Antibody variants against NAD(P)H-quinone oxidoreductase subunit O

The target is NAD(P)H-quinone oxidoreductase subunit O from Synechococcus elongatus: MAAALKKGSLVRAIAEQLQGSVELLASDGRIPSYVLETNGEILDIKGDYALVRFSRPTPNVWLRLDQLQSAA

The starting antibody Fv, with heavy and light chains each numbered sequentially: VH: QVQLVQSGAEVKKPGASVKVSCKASGYTFTESLINWMRQAPGQGLEWMGWIAPVSGLTIYADKFQGRVTFTLDTSISTAYMELSRLRSDDTAVYYCARTHHIDDEEIYLTDIWGQGTLVTVSS VL: DVVMTQSPLSLPVTLGQPASISCRSSQSLVDSKGFSFLHWYLQKPGQSPQLLIYLASNRFSGVPDRFSGSGSGTDFTLKISRVEAEDVGVYYCMQAFQLPKTFGQGTKLEIK

Predicted starting complex, target first:
């Protein structure tokens, strides 16, 4: 049974789930590869969304909880 | 057809607040982000942050954190930017701009800007 | 923050002649798949900015083919093959690889 995601959880984006997510528009153009290739930490959760900080030097990005999996 | 229309110019005293509106038309408001930028007279552009109409979620540039608030009224497809504790160096033209996908590709661009709102802060 | 540095800051050009604007970033803007998150805008006198080039080298819809972008990583160039009167304004590069989004200082193109 997978642990519930919460503030402080280490996560990885699920590439297949990212299609159509407007919150990824933090980076004009395309989804940057660091979103897909690095782990992140949940900084905050609001509704169905988590604010995620990836490995530096990345910006914080809002992602849906169903776009994330535990990386622990 | 796609258009962002901003509220009119404002004159404020130091310490006051200003709220600029940005009304969207010609596209589905919830399919994009609304960015806010500013441009001091004779100067370059500075990004202040964005708000996502689909969720109400925001990202603020660190420089403006604590002084700026982005809000929405989705029933009229309108975004708002409020800047508080105004200083003379906040004098600028303030722009909203959408970030929106092109076609069916996962390419998103900041392609449409409002006409700008001059905010003048003077004693 | 990623610092964007444009040169020249003032660019007087004779009609019909080429123009070239340089933009450098303080950090790499290229991801592991080779995309450079660098965009070019033109702000014509009295107008808001308009998008010209996205992802370093792609012309946005409706932009004339005399505009071209090149470069990758940290060094980028916008070229106008033959300057026309309607090309007057201030050109900005912008990086959107990481937040905050940051702009170059601008290059003012004028007809001499």
């Amino acid at each position: 049974m997978a642990a519930a995601l919460k503030k402080g959880s280490l996560v990885r984006a699920i590439a297949e789930q990212l299609q159509g997510s407007v919150e990824l528009l933090a980076s004009d153009g395309r989804i940057p590869s660091y979103v897909l290739e690095t782990n992140g930490e949940i900084l905050d959760i609001k509704g169905d969304y988590a604010l995620v900080r990836f490995s530096r030097p990345t910006p914080n990005v809002w992602l849906r909880l169903d776009q994330l999996q535990s990386a622990a | 057809q796609v258009q962002l229309v901003q509220s009119g110019a404002e004159v404020k005293k130091p310490g006051a607040s200003v709220k600029v509106s940005c009304k969207a038309s010609g596209y589905t408001f919830t399919e994009s982000l609304i960015n806010w930028m500013r441009q001091a007279p004779g100067q370059g552009l500075e990004w202040m942050g964005w708000i996502a109409p689909v969720s109400g979620l925001t990202i603020y540039a660190d420089k403006f954190q604590g002084r700026v608030t982005f809000t929405l009224d989705t029933s009229i497809s309108t975004a708002y930017m409020e800047l508080s504790r105004l200083r003379s160096d906040d004098t600028a033209v303030y722009y909203c701009a959408r970030t929106h996908h092109i076609d069916d590709e996962e390419i998103y661009l900041t392609d449409i800007w409002g006409q700008g709102t001059l905010v003048t802060v003077s004693s | 923050d990623v610092v964007m540095t444009q040169s020249p800051l003032s660019l007087p050009v004779t009609l019909g002649q080429p123009a070239s604007i340089s933009c450098r970033s303080s950090q790499s803007l290229v991801d592991s798949k080779g995309f450079s998150f660098l965009h070019w805008y033109l702000q014509k006198p009295g107008q808001s900015p308009q998008l010209l080039i996205y992802l370093a080298s792609n012309r946005f819809s409706g932009v004339p083919d005399r505009f071209s972008g090149s470069g990758s990583g940290t060094d980028f160039t916008l070229k106008i093959s033959r300057v026309e009167a309607e090309d007057v304004g201030v050109y900005y590069c912008m990086q959107a690889f990481q937040l905050p989004k940051t702009f170059g200082q601008g290059t003012k193109l004028e007809i001499k």

All structures and changes in binding described here are computed predictions, not measurements.

Problem 1. Predicted gain, loss or no change from mutating light serine 32 to glycine, lysine 33 to glutamate and phenylalanine 37 to tyrosine?

Solution. A predicted gain. Light Lys33 only grazes target Glu37, whereas Glu33 forms a salt bridge with target Arg30 and hydrogen bonds to target Ser33. Light Tyr37 bonds to the backbone of target Arg30, and light Gly32 trades bonds to target Ser33 and Glu37 for backbone bonds to Tyr34, Arg56 and Pro57. Charge pairing and loop flexibility may both help. All three mutations enter the parent sequence, the best design so far.

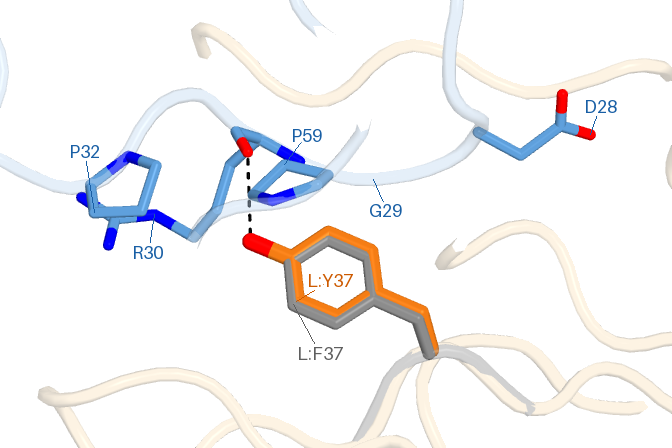
Light phenylalanine 37 (gray, overlaid on the new pose) to tyrosine (orange), with target Gly29, Arg30 and Pro59 in blue. Only one of the repeated predictions is pictured each time, with dashes for its possible hydrogen bonds; a bond that most other predictions lack is treated as absent in the text.

Problem 2. Is a variant with heavy threonine 58 to glutamine and light aspartate 31 to isoleucine expected to keep, gain or lose binding?

Solution. Likely to lose binding, by a wide margin. In the parent sequence, heavy Thr58 hydrogen bonds to target Lys46 and light Asp31 rests against target Pro32. The variant cannot be placed reliably on the target, so its contacts offer no explanation.

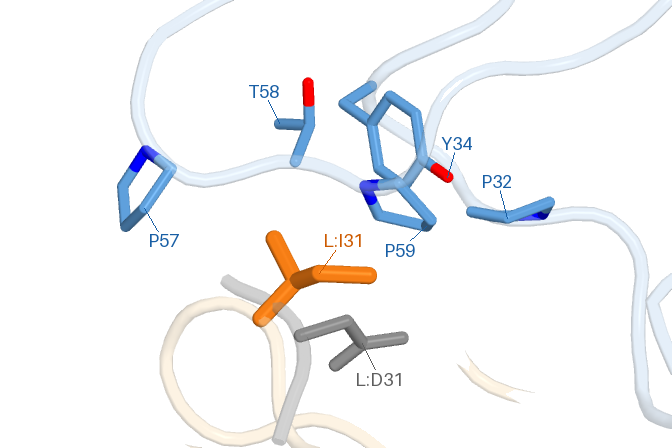
Light aspartate 31 to isoleucine, with target Pro32, Tyr34 and Pro59.

Problem 3. Assume heavy tyrosine 108 to leucine and light glutamate 33 to tryptophan are introduced. Is binding predicted to drop?

Solution. Yes, it is predicted to drop sharply, with no dependable model of the complex. The mutations remove the heavy Tyr108 ring that lies against target Leu25 and the light Glu33 charge that pairs with target Arg30. Either could matter.

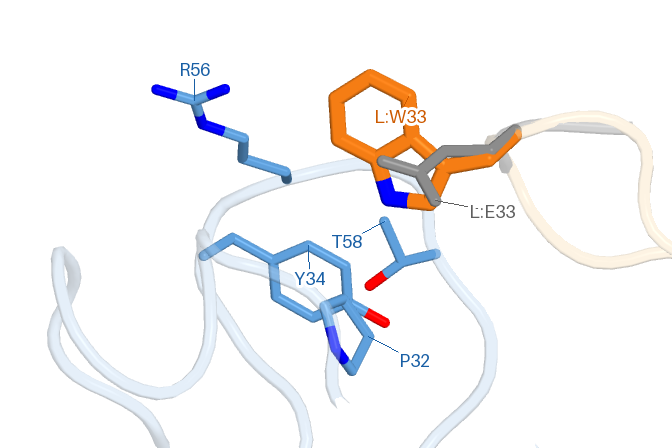
Light glutamate 33 to tryptophan, overlaid on the new pose, with target Pro32, Tyr34 and Arg56.

Problem 4. Predicted gain, loss or no change from heavy tyrosine 108 to leucine and light aspartate 31 to tryptophan?

Solution. A large predicted loss, and the new contacts are uncertain. Leucine may be a poor substitute for the ring beside target Leu25, or tryptophan may crowd target Pro32. Neither is tested alone.

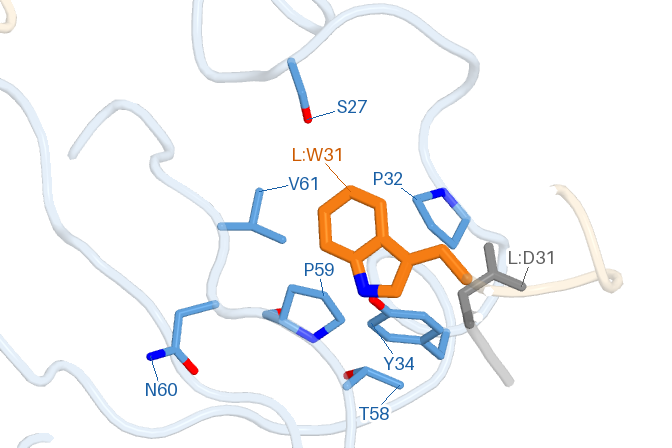
Light aspartate 31 to tryptophan, with target Pro32, Tyr34 and Pro59.

Problem 5. Is a variant with light leucine 55 to serine and phenylalanine 97 to threonine expected to keep, gain or lose binding?

Solution. Likely to keep it. Light Leu55 has only a marginal contact with target Gly29 to give up. Light Phe97 covers target Pro57 through Pro59, while Thr97 merely brushes Pro59 and Asn60. New contacts elsewhere, including heavy Val54 against target Val22, may compensate. Neither mutation is retained.

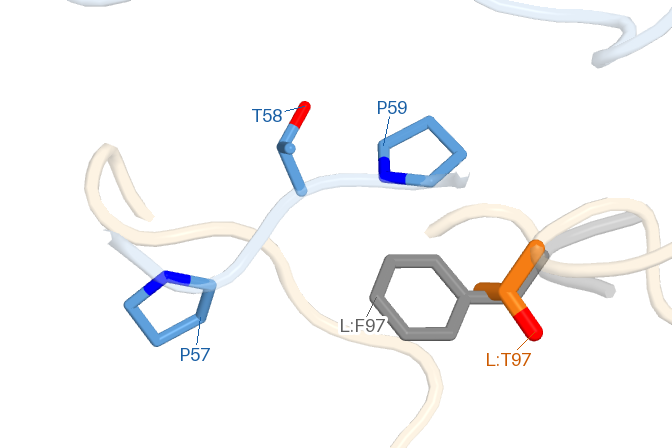
Light phenylalanine 97 to threonine, with target Pro57, Thr58 and Pro59.

Problem 6. Assume heavy histidine 101 to arginine and tyrosine 108 to phenylalanine are introduced. Is binding predicted to drop?

Solution. No, it is predicted to stay about level. Heavy Phe108 preserves the packing against target Leu25 and the backbone bond to target Gly29, suggesting that the hydroxyl is dispensable here. Heavy His101 has no lasting contact, and Arg101 scarcely reaches target Gly20. The parent sequence stands.

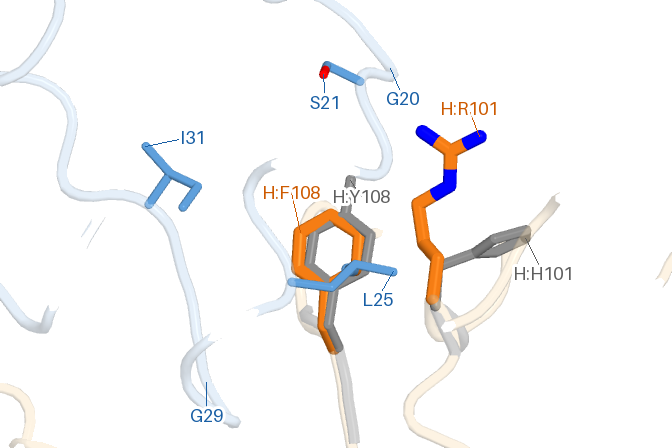
Heavy tyrosine 108 to phenylalanine and histidine 101 to arginine, with target Gly20, Leu25 and Gly29.

Problem 7. Predicted gain, loss or no change from heavy alanine 52 to leucine and histidine 100 to asparagine?

Solution. A large predicted gain. Neither original residue holds a contact with the target. Heavy Leu52 now reaches target Glu23 and Tyr49, while nearby heavy Val54 and Leu57 settle against target Val22 and Trp62, respectively. Heavy Asn100 just skims target Leu25. Leucine plausibly fills space that alanine leaves empty, though this trial does not separate the mutations. Both join the parent sequence.

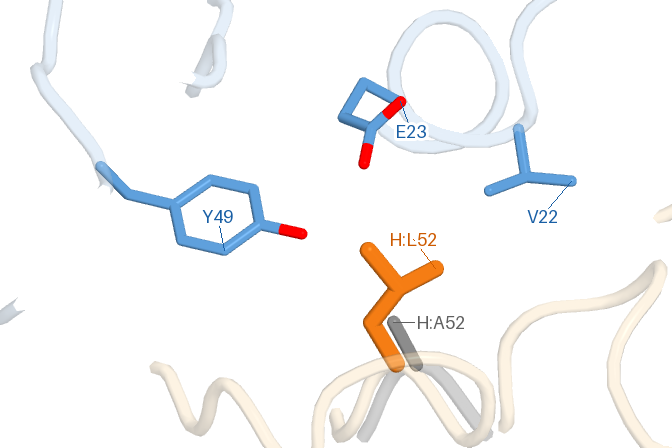
Heavy alanine 52 to leucine, with target Val22, Glu23 and Tyr49.

Problem 8. Is a variant with heavy isoleucine 59 to arginine and light glycine 32 to tyrosine expected to keep, gain or lose binding?

Solution. Likely to lose a great deal, and no trustworthy pose emerges. Arginine puts a charge where heavy Ile59 meets target Trp62, and tyrosine adds bulk where the light Gly32 backbone bonds to target Tyr34. Either might spoil the fit.

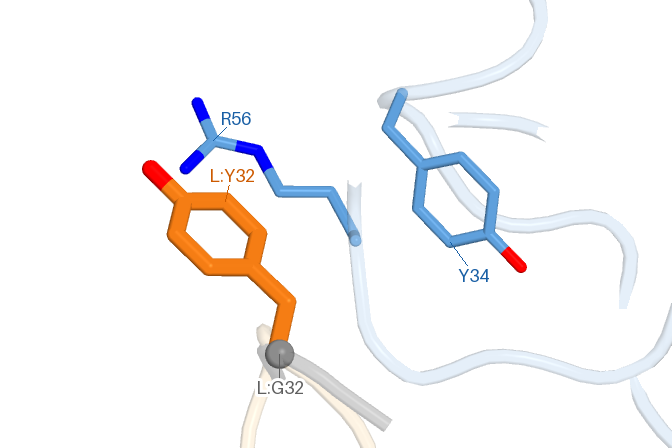
Light glycine 32 to tyrosine, with target Tyr34 and Arg56.

Problem 9. Assume heavy leucine 52 to isoleucine, threonine 99 to asparagine and tyrosine 108 to phenylalanine are introduced. Is binding predicted to drop?

Solution. Yes, it is predicted to drop. Heavy Ile52 loses target Glu23 and hardly meets Tyr49, perhaps because it branches closer to the backbone than leucine. Heavy Asn99 exchanges packing against target Leu25 for hydrogen bonds to its backbone and to target Asp28, while heavy Phe108 keeps the tyrosine's contacts. The added bonds apparently do not offset the lost packing.

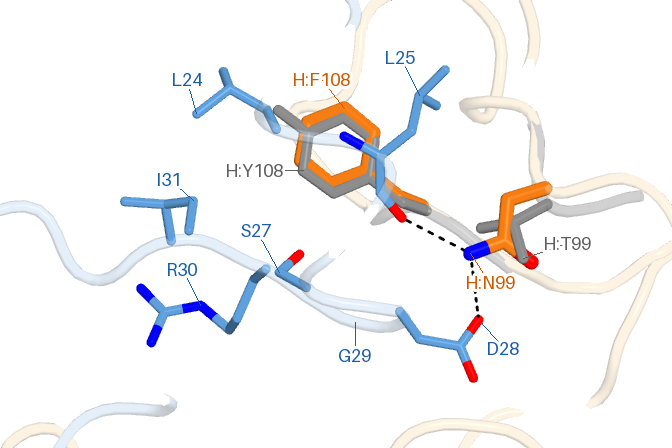
Heavy tyrosine 108 to phenylalanine and threonine 99 to asparagine, with target Leu24, Leu25 and Asp28.

Problem 10. Predicted gain, loss or no change from heavy tyrosine 108 to phenylalanine with light glycine 32 to alanine and alanine 96 to valine?

Solution. A predicted loss, which contacts at the mutated sites do not explain. Heavy Phe108 keeps its partners, light Val96 still meets target Asp28, and light Ala32 adds packing against target Tyr34 and Arg56. Elsewhere the heavy chain loses some packing against target Leu25, Ala26 and Trp62, so the added bulk may shift the antibody.

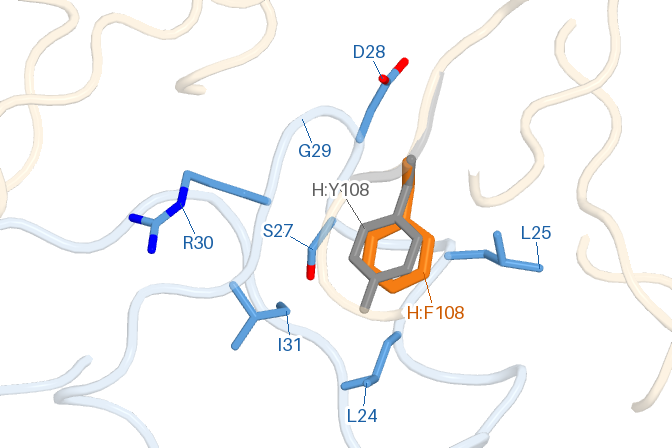
Heavy tyrosine 108 to phenylalanine, with target Leu24, Leu25 and Gly29.

Problem 11. Is a variant with heavy threonine 99 to valine and aspartate 103 to glycine expected to keep, gain or lose binding?

Solution. Likely to gain binding. Heavy Val99 has a methyl in place of threonine's hydroxyl and lies against target Asp28 as well as Leu25, so a small nonpolar side chain may suit this spot. Light Leu99 also gains a backbone bond to target Asn60. Heavy position 103 has no stable contact before or after, but could act through loop shape or charge. Both mutations join the parent sequence.

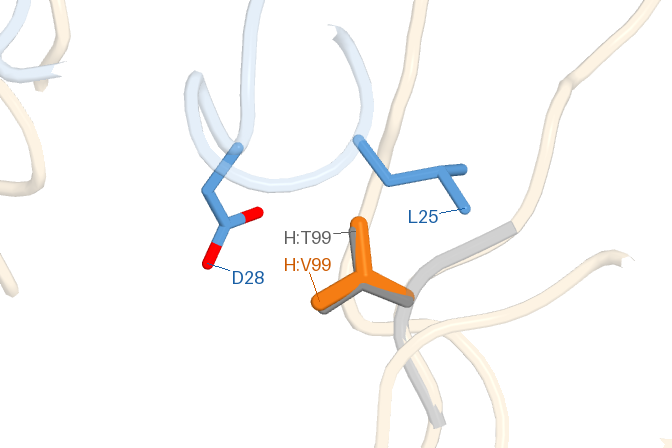
Heavy threonine 99 to valine, with target Leu25 and Asp28.

Problem 12. Assume heavy isoleucine 107 to leucine and light phenylalanine 35 to lysine are introduced. Is binding predicted to drop?

Solution. Yes, it is predicted to drop steeply. Light Phe35 lies against target Arg30, which heavy Ile107 only brushes. Lysine could repel that arginine, but the modelled complex is too uncertain to confirm this.

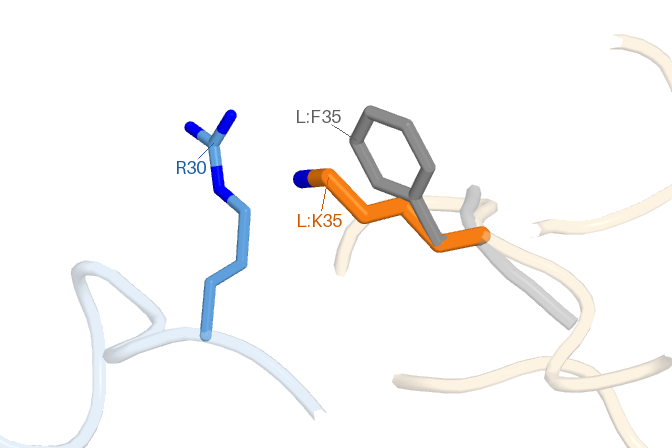
Light phenylalanine 35 to lysine, with target Arg30.

Problem 13. Predicted gain, loss or no change from heavy isoleucine 59 to threonine and tyrosine 108 to phenylalanine?

Solution. A large predicted loss. Heavy Thr59 replaces nonpolar packing against target Trp62 with a hydrogen bond, and heavy Thr58 loses a bond to target Lys46. Heavy Phe108 keeps its contacts and is tolerated in trial 6. This suggests that covering target Trp62 matters, although the threonine is not tested alone.

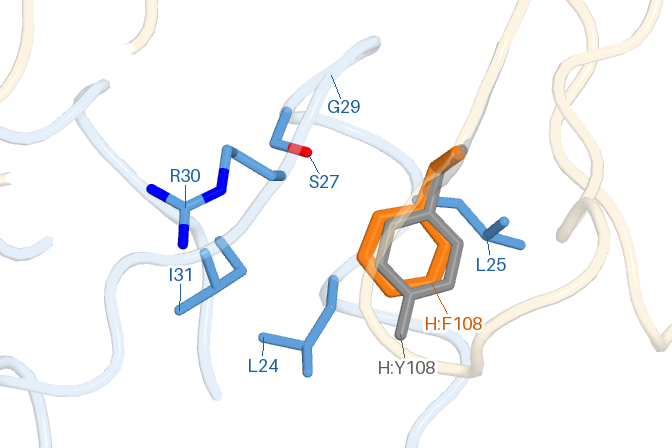
Heavy tyrosine 108 to phenylalanine, with target Leu24, Leu25 and Gly29.

Problem 14. Is a variant with heavy threonine 30 to leucine and valine 99 to tryptophan expected to keep, gain or lose binding?

Solution. Likely to lose heavily. Heavy position 30 gives up a faint contact with target Val22. Heavy Trp99 reaches that valine besides target Leu25 and Asp28, but heavy Leu52 loses target Val22 and Glu23, and heavy Leu33 loses target Leu25. The large ring seems to displace its neighbours.

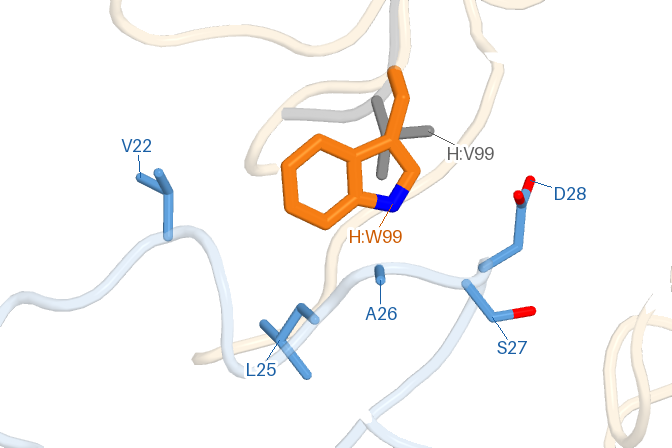
Heavy valine 99 to tryptophan, with target Val22, Leu25 and Asp28.

Problem 15. Assume heavy isoleucine 59 to threonine, glutamate 106 to tryptophan and tyrosine 108 to phenylalanine are introduced. Is binding predicted to drop?

Solution. Yes, it is predicted to drop a long way. Where heavy Glu106 only skims the surface, Trp106 lies against target Leu18, Leu24 and Ile31. Heavy Phe108 holds its contacts, but heavy Thr59 scarcely meets target Trp62. The added packing does not rescue the pair from trial 13.

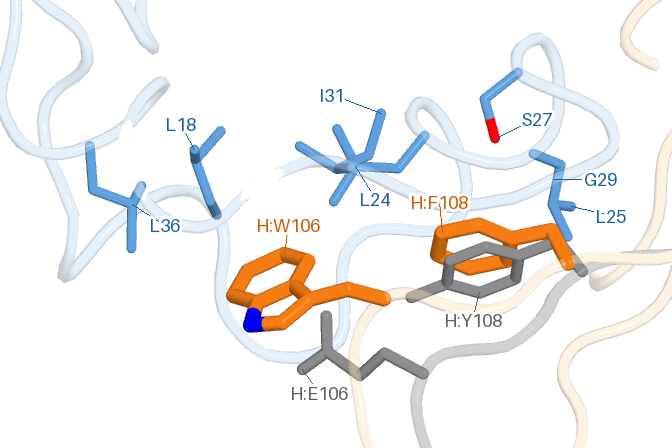
Heavy tyrosine 108 to phenylalanine and glutamate 106 to tryptophan, with target Leu18, Leu24, Leu25 and Ile31.

Problem 16. Predicted gain, loss or no change from heavy valine 99 to asparagine with light glutamate 33 to tryptophan and alanine 96 to tyrosine?

Solution. A large predicted loss, with no reliable placement on the target. Light Trp33 cannot form the salt bridge to target Arg30. Heavy Val99 and light Ala96 both sit against target Asp28, where new polarity or bulk may disturb the fit.

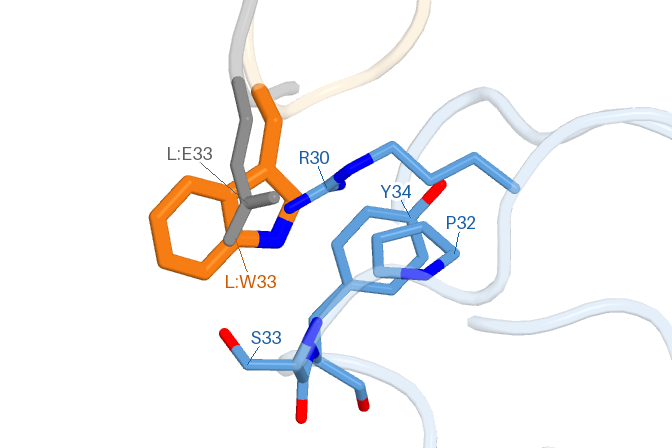
Light glutamate 33 to tryptophan, with target Arg30, Pro32, Ser33 and Tyr34.

Problem 17. Is a variant with heavy tryptophan 50 to leucine and leucine 52 to tryptophan expected to keep, gain or lose binding?

Solution. Likely to lose much of it. Heavy Trp50 covers target Ala26 and Trp62, whereas Leu50 only grazes Ala26. Heavy Trp52 reaches both, yet heavy Leu57 loses target Trp62 and heavy Thr58 loses its backbone bond to target Lys46. Moving the ring may unsettle the whole loop.

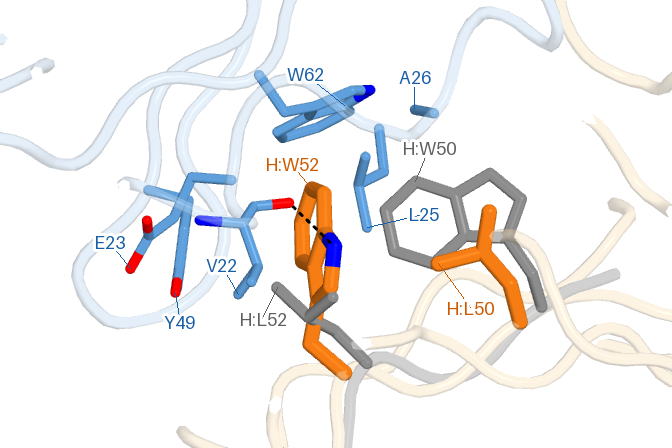
Heavy leucine 52 to tryptophan and tryptophan 50 to leucine, with target Val22, Ala26, Tyr49 and Trp62.

The best design comes from trial 11, also carries the mutations of trials 1 and 7, and is predicted to bind far better than the start: VH: QVQLVQSGAEVKKPGASVKVSCKASGYTFTESLINWMRQAPGQGLEWMGWILPVSGLTIYADKFQGRVTFTLDTSISTAYMELSRLRSDDTAVYYCARVNHIGDEEIYLTDIWGQGTLVTVSS VL: DVVMTQSPLSLPVTLGQPASISCRSSQSLVDGEGFSYLHWYLQKPGQSPQLLIYLASNRFSGVPDRFSGSGSGTDFTLKISRVEAEDVGVYYCMQAFQLPKTFGQGTKLEIK

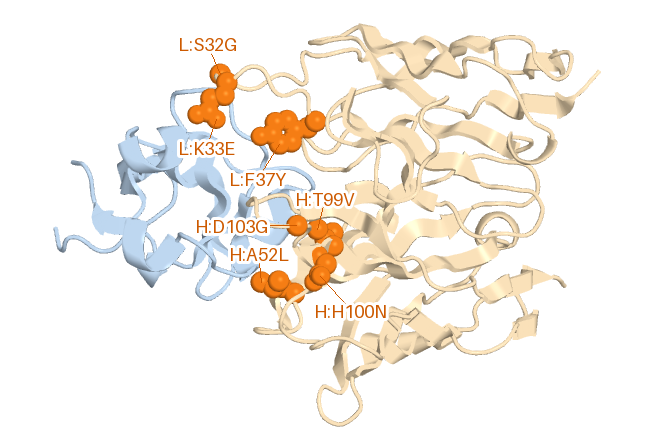
The final complex, with the target pale blue, the antibody pale orange and side chains that differ from the start as orange spheres.

In the heavy chain, the predictions favor nonpolar side chains of fitting size: Leu52 against target Val22, Glu23 and Tyr49, and heavy Trp50, Leu57 and Ile59 around target Trp62. Beside target Leu25, they favor a compact heavy Val99 and an aromatic ring at heavy position 108.

Along the target's loop, they favor complementary charge and hydrogen bonding. Light Asp31 and Glu33 pair with target Arg30 while light Phe35 and Tyr37 flank it, and light Lys101, light His39 and heavy Thr110 hold target Asp28.

Because mutations come in groups, the cautions are inferences. The predictions argue against bulk at light positions 32 and 96 or heavy position 99, polar residues at heavy position 59, hydrophobic replacements for light Asp31 or Glu33, positive charge beside target Arg30, and large rings that gain contacts at their neighbours' expense.